User: A glutamine sits between a glutamate and an isoleucine in a loop of my target, a DUF3843 family protein from Bacteroidota. What does an 80-residue minibinder need in order to fit the site around it?

Target: MNKAINLDIDKEYISAIKKYEEEIEKGPTIEKFANLAFLYWAFAAEQIEFNLPNGISDEWSIIGGDKFVLILEKGLSVFPDSLELAFWKRYFAYRLFLSDFSEEDCKEMISENKVIDSLVPYFFLNMFDENTYSKQIATLREICVDIPTAKNLYILTFIGSQL

Starting binder: MDLLEAVIVVKERILEYIAEGNVDDEEVKDFLRNFVDEEATEHIIKHYRRYMESGDVEDLNDLLGSVVILLIKRYKELAQ

This is the structural model for those sequences.
Amino acid sequence: MNKAINLDIDKEYISAIKKYEEEIEKGPTIEKFANLAFLYWAFAAEQIEFNLPNGISDEWSIIGGDKFVLILEKGLSVFPDSLELAFWKRYFAYRLFLSDFSEEDCKEMISENKVIDSLVPYFFLNMFDENTYSKQIATLREICVDIPTAKNLYILTFIGSQL
Amino acid sequence: MDLLEAVIVVKERILEYIAEGNVDDEEVKDFLRNFVDEEATEHIIKHYRRYMESGDVEDLNDLLGSVVILLIKRYKELAQ
Repeated sequence: MNKAINLDIDKEYISAIKKYEEEIEKGPTIEKFANLAFLYWAFAAEQIEFNLPNGISDEWSIIGGDKFVLILEKGLSVFPDSLELAFWKRYFAYRLFLSDFSEEDCKEMISENKVIDSLVPYFFLNMFDENTYSKQIATLREICVDIPTAKNLYILTFIGSQL
Repeated sequence: MDLLEAVIVVKERILEYIAEGNVDDEEVKDFLRNFVDEEATEHIIKHYRRYMESGDVEDLNDLLGSVVILLIKRYKELAQ
């Protein structure tokens, strides 16, 4: 049977969510939590460019809005030192709740984190300074192009998909 | 009115206000107050103003996302 990440890449997002939930129960990973939380957030927050083309109903927008914070909190309870999960929690709050999240806040998050599990925060830093992080952005771009989950496709809209 | 119906009604009306393009912010606020509290109304209006100034689809996404999130919050409060 198809893994959750393959359903995500194939844009079968509702099936992907159900499979991510199932896989997390059996063997939680940072990647599964991040991908699941992103899909729930996108269902709630990315309605024009994501939901409409993919046939995501308002009912699923409600489910997504109800769950994305809970999934991030559960992920951080299992992996309290995850840089990527901490980043997405802060980033989603910045986008939807208008909370402060500065370039300096993101740099501090990276420098203070004991586990560097992701280059994802660099897409946010790149919005403020396109030159300093070009090496990290190039690597992040390659990863996102190679593994085009909904989360990684979202990142590519900000950093470009040209290799 | 249940949560799904409220989400549909509020999103549709906000999109109509956007399409009209010349609606006073107080009219939009008065509508929103029928569904959410004052704090949530002010929150949604900040996103509405941002989108009306920018025309950026990501700001429209943030606006519609804030409607969904704040209606969920309101309905949970009413359900206790």

Model: That glutamine is Q47, in the target loop running from E46 to E49. Binder helix 4 lies against the loop, helix 1 meets target D58 and I62, and helix 3 reaches target L96, F97 and L98. All structures and effects on binding here come from a model that predicts the complex and rates its interface, with nothing measured.

User: What happens with L4->S?

Model: Binder L4, in helix 1, rests against target D58 and I62. With serine, computed binding goes down sharply. S4 only grazes I62, so it is probably too small and polar to cover that surface.

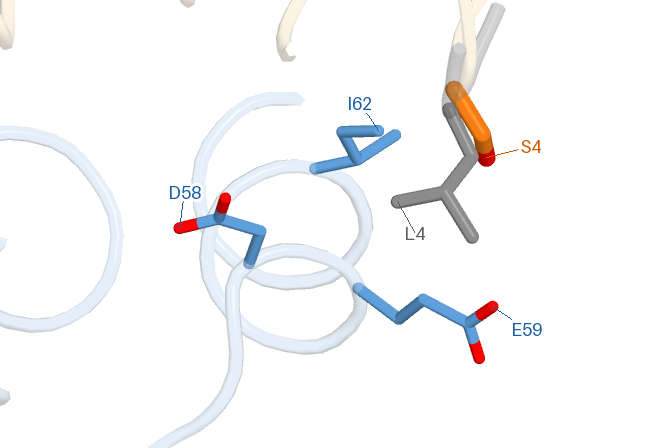
L4->S beside target D58, E59 and I62, with the old side chain gray, the new one orange and target residues blue. Only one of the repeated predictions is pictured each time, with dashes for its possible hydrogen bonds; some don't hold up in repeat predictions, and the text doesn't count them.

User: And its neighbor, L3->Y?

Model: Binder L3 also leans on target I62. This mutant scores far below the start. Tyrosine hardly reaches I62, and binder H43 loses contacts with target L96 and L98, suggesting that the ring shifts how the binder sits.

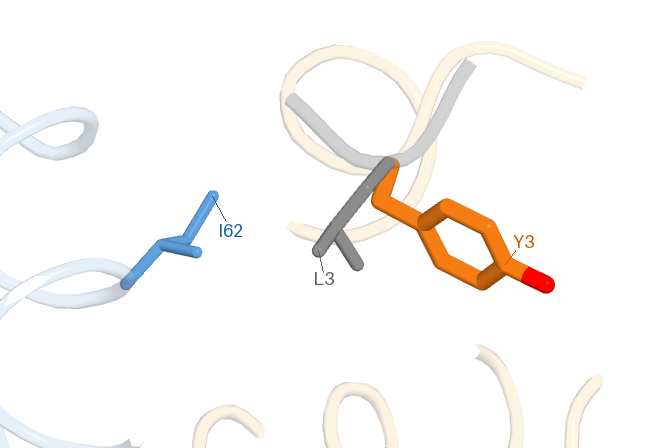
L3->Y next to target I62.

User: How does V68->H + I72->G fare?

Model: In helix 4, binder V68 touches target S61, while I72 covers target I62 and G65. The pair is far inferior to the start by the score. H68 hydrogen-bonds to target Q47 and reaches D58, S61 and I62, but G72 keeps no stable contact. Glycine removes packing and tends to loosen helices, though either edit could be responsible.

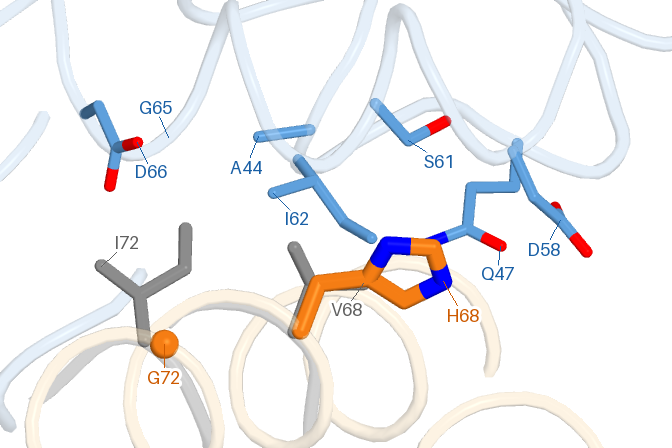
V68->H + I72->G with target Q47, D58, S61, I62 and G65.

User: What about L3->F + N61->Q?

Model: Binder L3 contacts target I62, and N61, in helix 4, hydrogen-bonds to target E46 and the backbone of Q47 and I48. Computed binding goes down from the start. F3 still meets I62, while Q61 bonds to E46 and E49 and shifts its backbone bonds to I48 and E49. Ring bulk or the altered grip on the loop might be the cause.

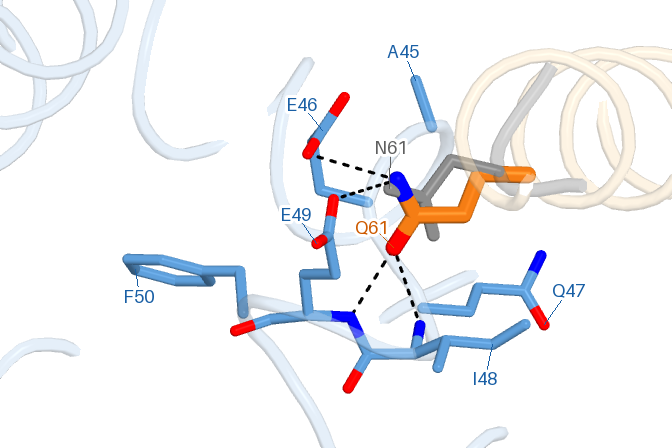
N61->Q at the target loop, E46 to E49.

User: And N61->E + I69->Q?

Model: Binder N61 holds that loop, and I69, further along helix 4, touches target G65, L96 and F97. The mutant scores about level with the start, which remains the running best. Q69 keeps the same neighbors. E61 bonds to the backbone of Q47, I48 and E49, a gain perhaps offset by repulsion from E46 and E49 or by lost helix 3 contacts.

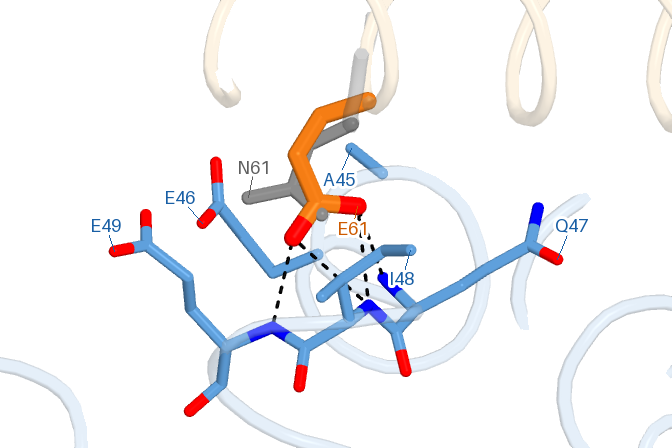
N61->E facing target E46, Q47, I48 and E49.

User: What does N61->D + K76->N do?

Model: Besides binder N61 at the loop, this changes K76 in helix 4, which forms a salt bridge with target D66. Computed binding goes up, and both edits enter the running best. N76 hydrogen-bonds to D66, and D61 to the backbone of Q47, I48 and E49. A short carboxylate plausibly suits those backbone NH groups despite the nearby glutamates, but the credit cannot be divided between the edits.

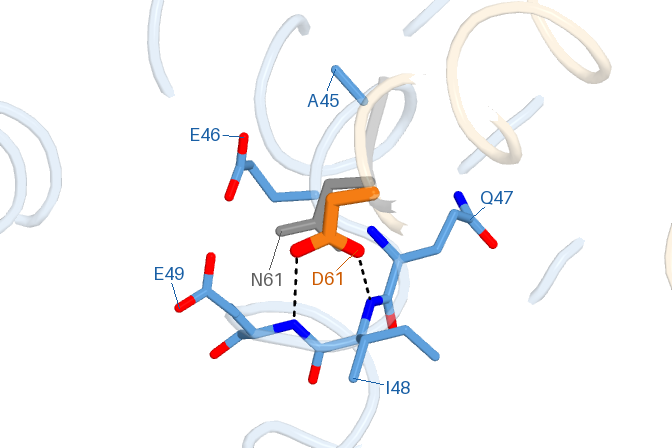
N61->D alongside target residues A45 to E49.

User: How about L3->F + K11->Y?

Model: Binder L3 sits on target I62, while K11, also in helix 1, hydrogen-bonds to target Q47 and pairs with the charge of D58. The mutant scores far below the running best. Its placement is too uncertain for contacts to be read. Tyrosine cannot form lysine's salt bridge, which may add to any cost of F3.

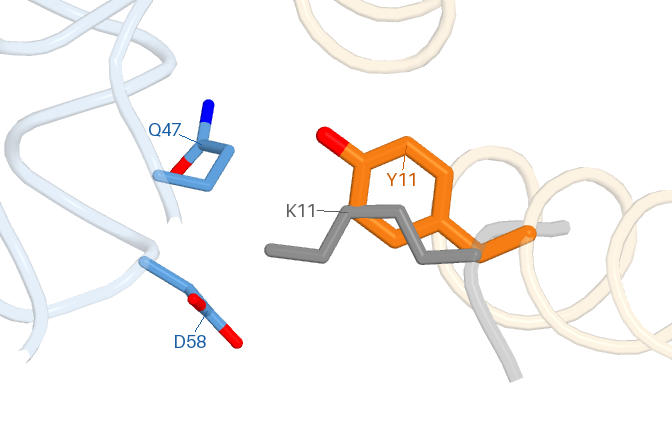
K11->Y near target Q47 and D58.

User: What comes of D61->S?

Model: Binder D61 engages the backbone of target Q47, I48 and E49 and touches E46. Serine is inferior by the score. It bonds to the backbone of A45, Q47 and I48, giving up E46 and E49. Aspartate's fit to the loop therefore seems worth more than relief from charge repulsion.

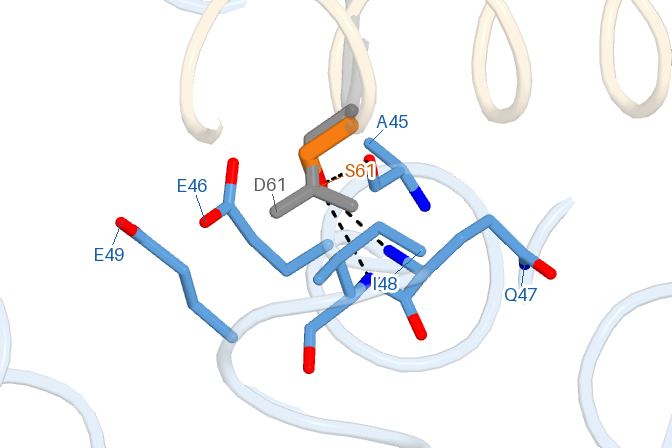
D61->S with target residues A45 to E49.

User: And L4->H + K11->F?

Model: In the running best, binder L4 spans target D58, E59 and I62, and K11 links to target Q47 and D58. Computed binding goes down. H4 retains only I62, and F11 lies against Q47 with neither hydrogen bond nor salt bridge. Both edits withdraw contact from D58, a plausible cause.

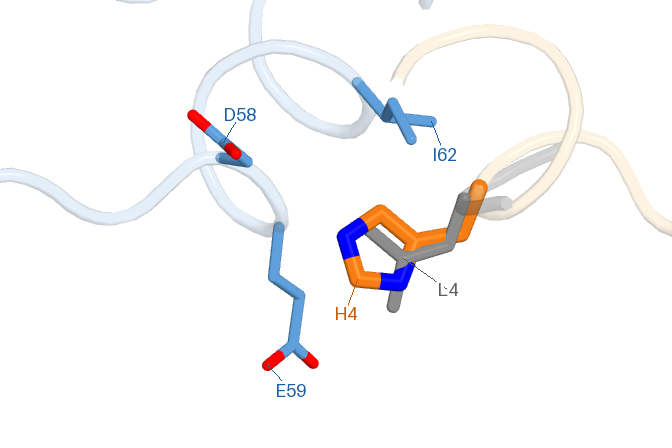
L4->H opposite target D58, E59 and I62.

User: What does L3->F do alone?

Model: It replaces the binder leucine that rests on target I62, and it scores far below the running best. F3 still touches I62, and the small shifts elsewhere do not explain so large a drop. Together with the tyrosine result, this suggests that aromatic rings fit poorly here.

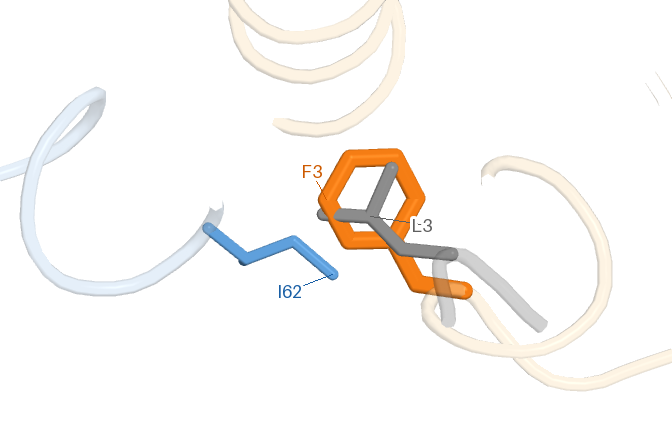
L3->F beside target I62.

User: And L3->K?

Model: The same leucine contact with target I62 is at stake. Computed binding is essentially unchanged, and the running best keeps L3. K3 lies along I62 and forms a salt bridge with target D66, while binder L4 slips off I62. Lysine's flexible hydrocarbon stem can probably stand in for leucine where a rigid ring cannot.

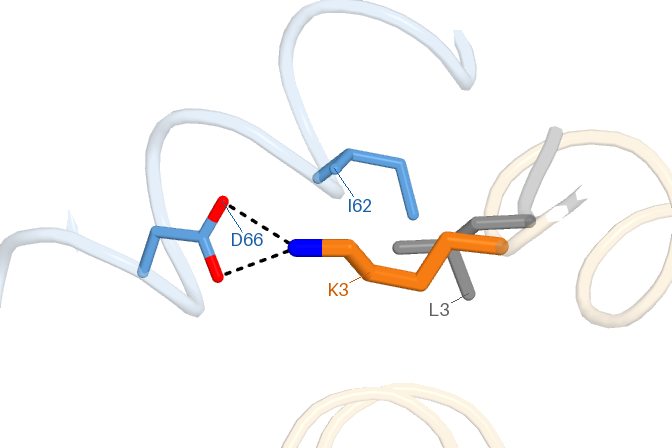
L3->K with target I62 and D66.

User: How does L70->F fare?

Model: Binder L70, in helix 4, touches target F97 in the running best. Phenylalanine is superior by the score and is carried forward. F70 has the same partner, so ring-against-ring packing may be the advantage. Binder L64 also regains a backbone hydrogen bond to target Q47. Binder V7 loses target D58, as in several lower-scoring mutants, so that loss alone is unlikely to explain them.

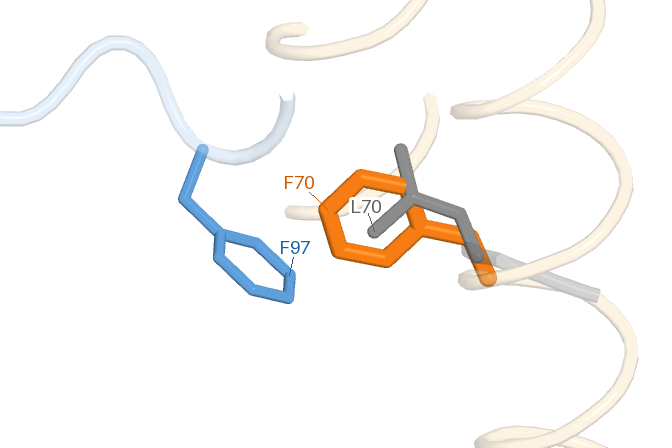
L70->F next to target F97.

User: What about L64->A?

Model: Binder L64, in helix 4, sets its side chain against target I48 while its backbone bonds to Q47. The mutant scores below the running best. Alanine preserves the bond but no longer reaches I48, which points to the value of that hydrophobic contact.

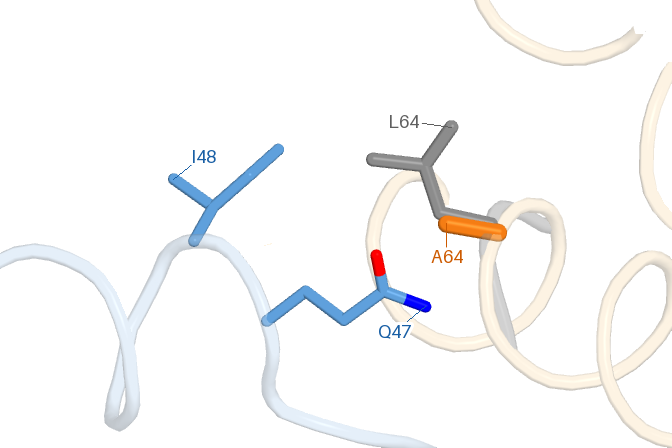
L64->A near target Q47 and I48.

User: And K46->T + D61->W?

Model: Binder K46, in helix 3, touches target L98, and D61 grips the loop backbone. Computed binding goes down steeply. T46 still meets L98, but W61 leaves the loop for target Y154, and binder V57 and L64 also lose loop contacts. Tryptophan's bulk is the likelier cause, although it is not tested alone.

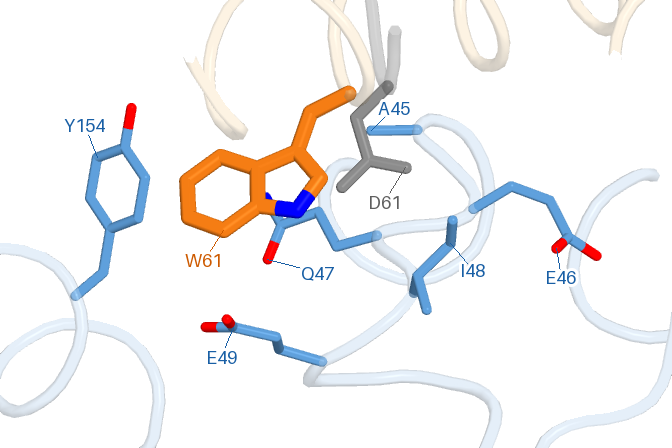
D61->W with target residues A45 to E49 and Y154.

User: What happens with H43->N + I69->V?

Model: In the running best, binder H43 in helix 3 only brushes target F97 and L98, while I69 contacts target G65, F68, L96 and F97. This pair scores above the running best, and both edits are kept. N43 rests on F97 and hydrogen-bonds to its backbone, and V69 touches just F97. The new bond may help, or valine may let the helices settle better.

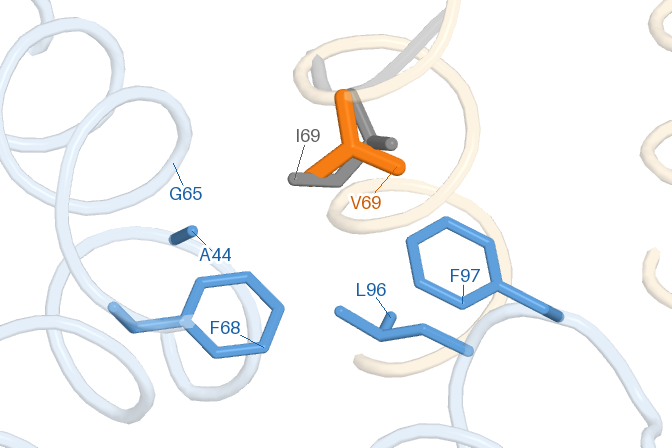
I69->V among target G65, F68, L96 and F97.

User: How about L60->V + D62->W?

Model: On helix 4, binder L60 meets target I48, and D62 forms a salt bridge with target R95 close to the like-charged E46. Computed binding holds about steady, and neither edit is adopted. V60 still reaches I48, while W62 lies against A45 and R95 and hydrogen-bonds to E46. Those contacts may roughly repay the lost salt bridge.

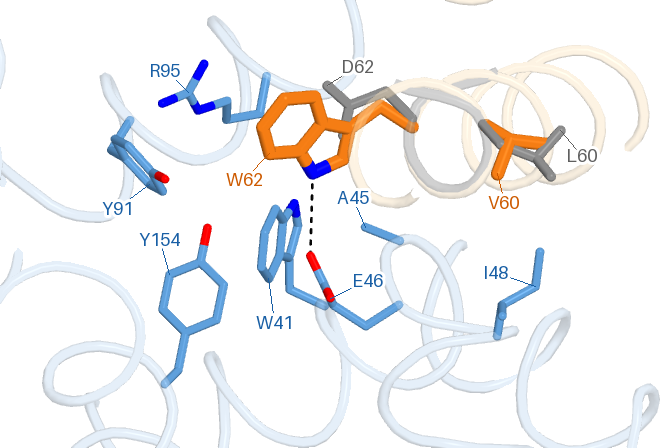
L60->V + D62->W with target A45, E46, I48 and R95.

User: And N43->I + F70->Y?

Model: Binder N43 bonds to the backbone of target F97, a residue that binder F70 also touches. By the score the mutant roughly ties the running best, which stays as it is. I43 trades the bond for nonpolar contact with F97 and L98, and Y70 keeps a ring on F97. The hydrogen bond appears replaceable, at least in this pairing.

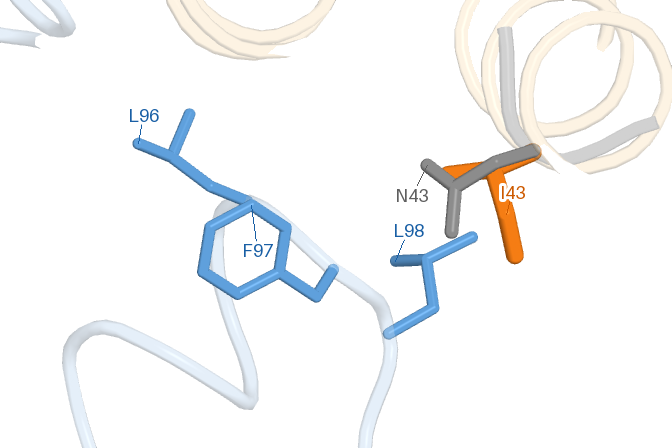
N43->I beside target L96, F97 and L98.

User: Which design comes out best overall?

Model: The one carrying H43->N + N61->D + I69->V + L70->F + K76->N. It scores far above the start, and its interface is predicted with confidence.

Final binder: MDLLEAVIVVKERILEYIAEGNVDDEEVKDFLRNFVDEEATENIIKHYRRYMESGDVEDLDDLLGSVVVFLIKRYNELAQ

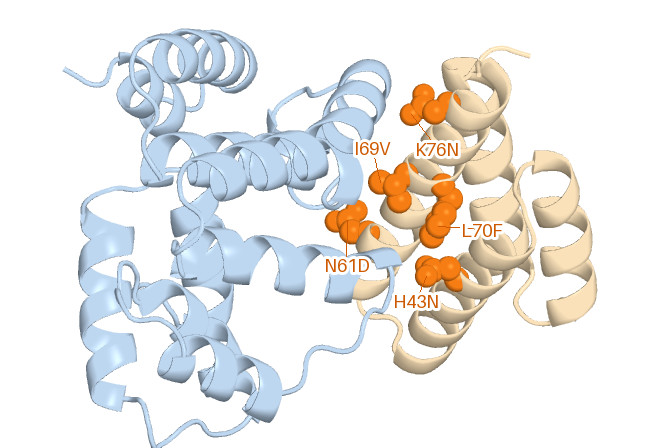
The final complex, with the target pale blue, the binder pale orange and side chains that differ from the start as orange spheres.

User: So what does this target want from a binder?

Model: At the Q47 loop, the predictions favor a compact hydrogen-bond acceptor at binder position 61, with aspartate ahead of serine despite the acidic surroundings. They also favor leucine over alanine at 64, to reach target I48.

At target F97, they prefer an aromatic ring at binder position 70. Asparagine at 43 with valine at 69 is favored as a pair, and asparagine at 76 is supported only alongside D61.

Along target D58 and I62, they favor leucine at binder position 4 and leucine or lysine at 3. Keeping binder K11 and I72 also looks prudent, though that rests on combined edits.

The predictions argue against aromatic rings at 3 and small side chains at 4 or 64. Less certainly, they also argue against aromatics at 11, glycine at 72 and tryptophan at 61.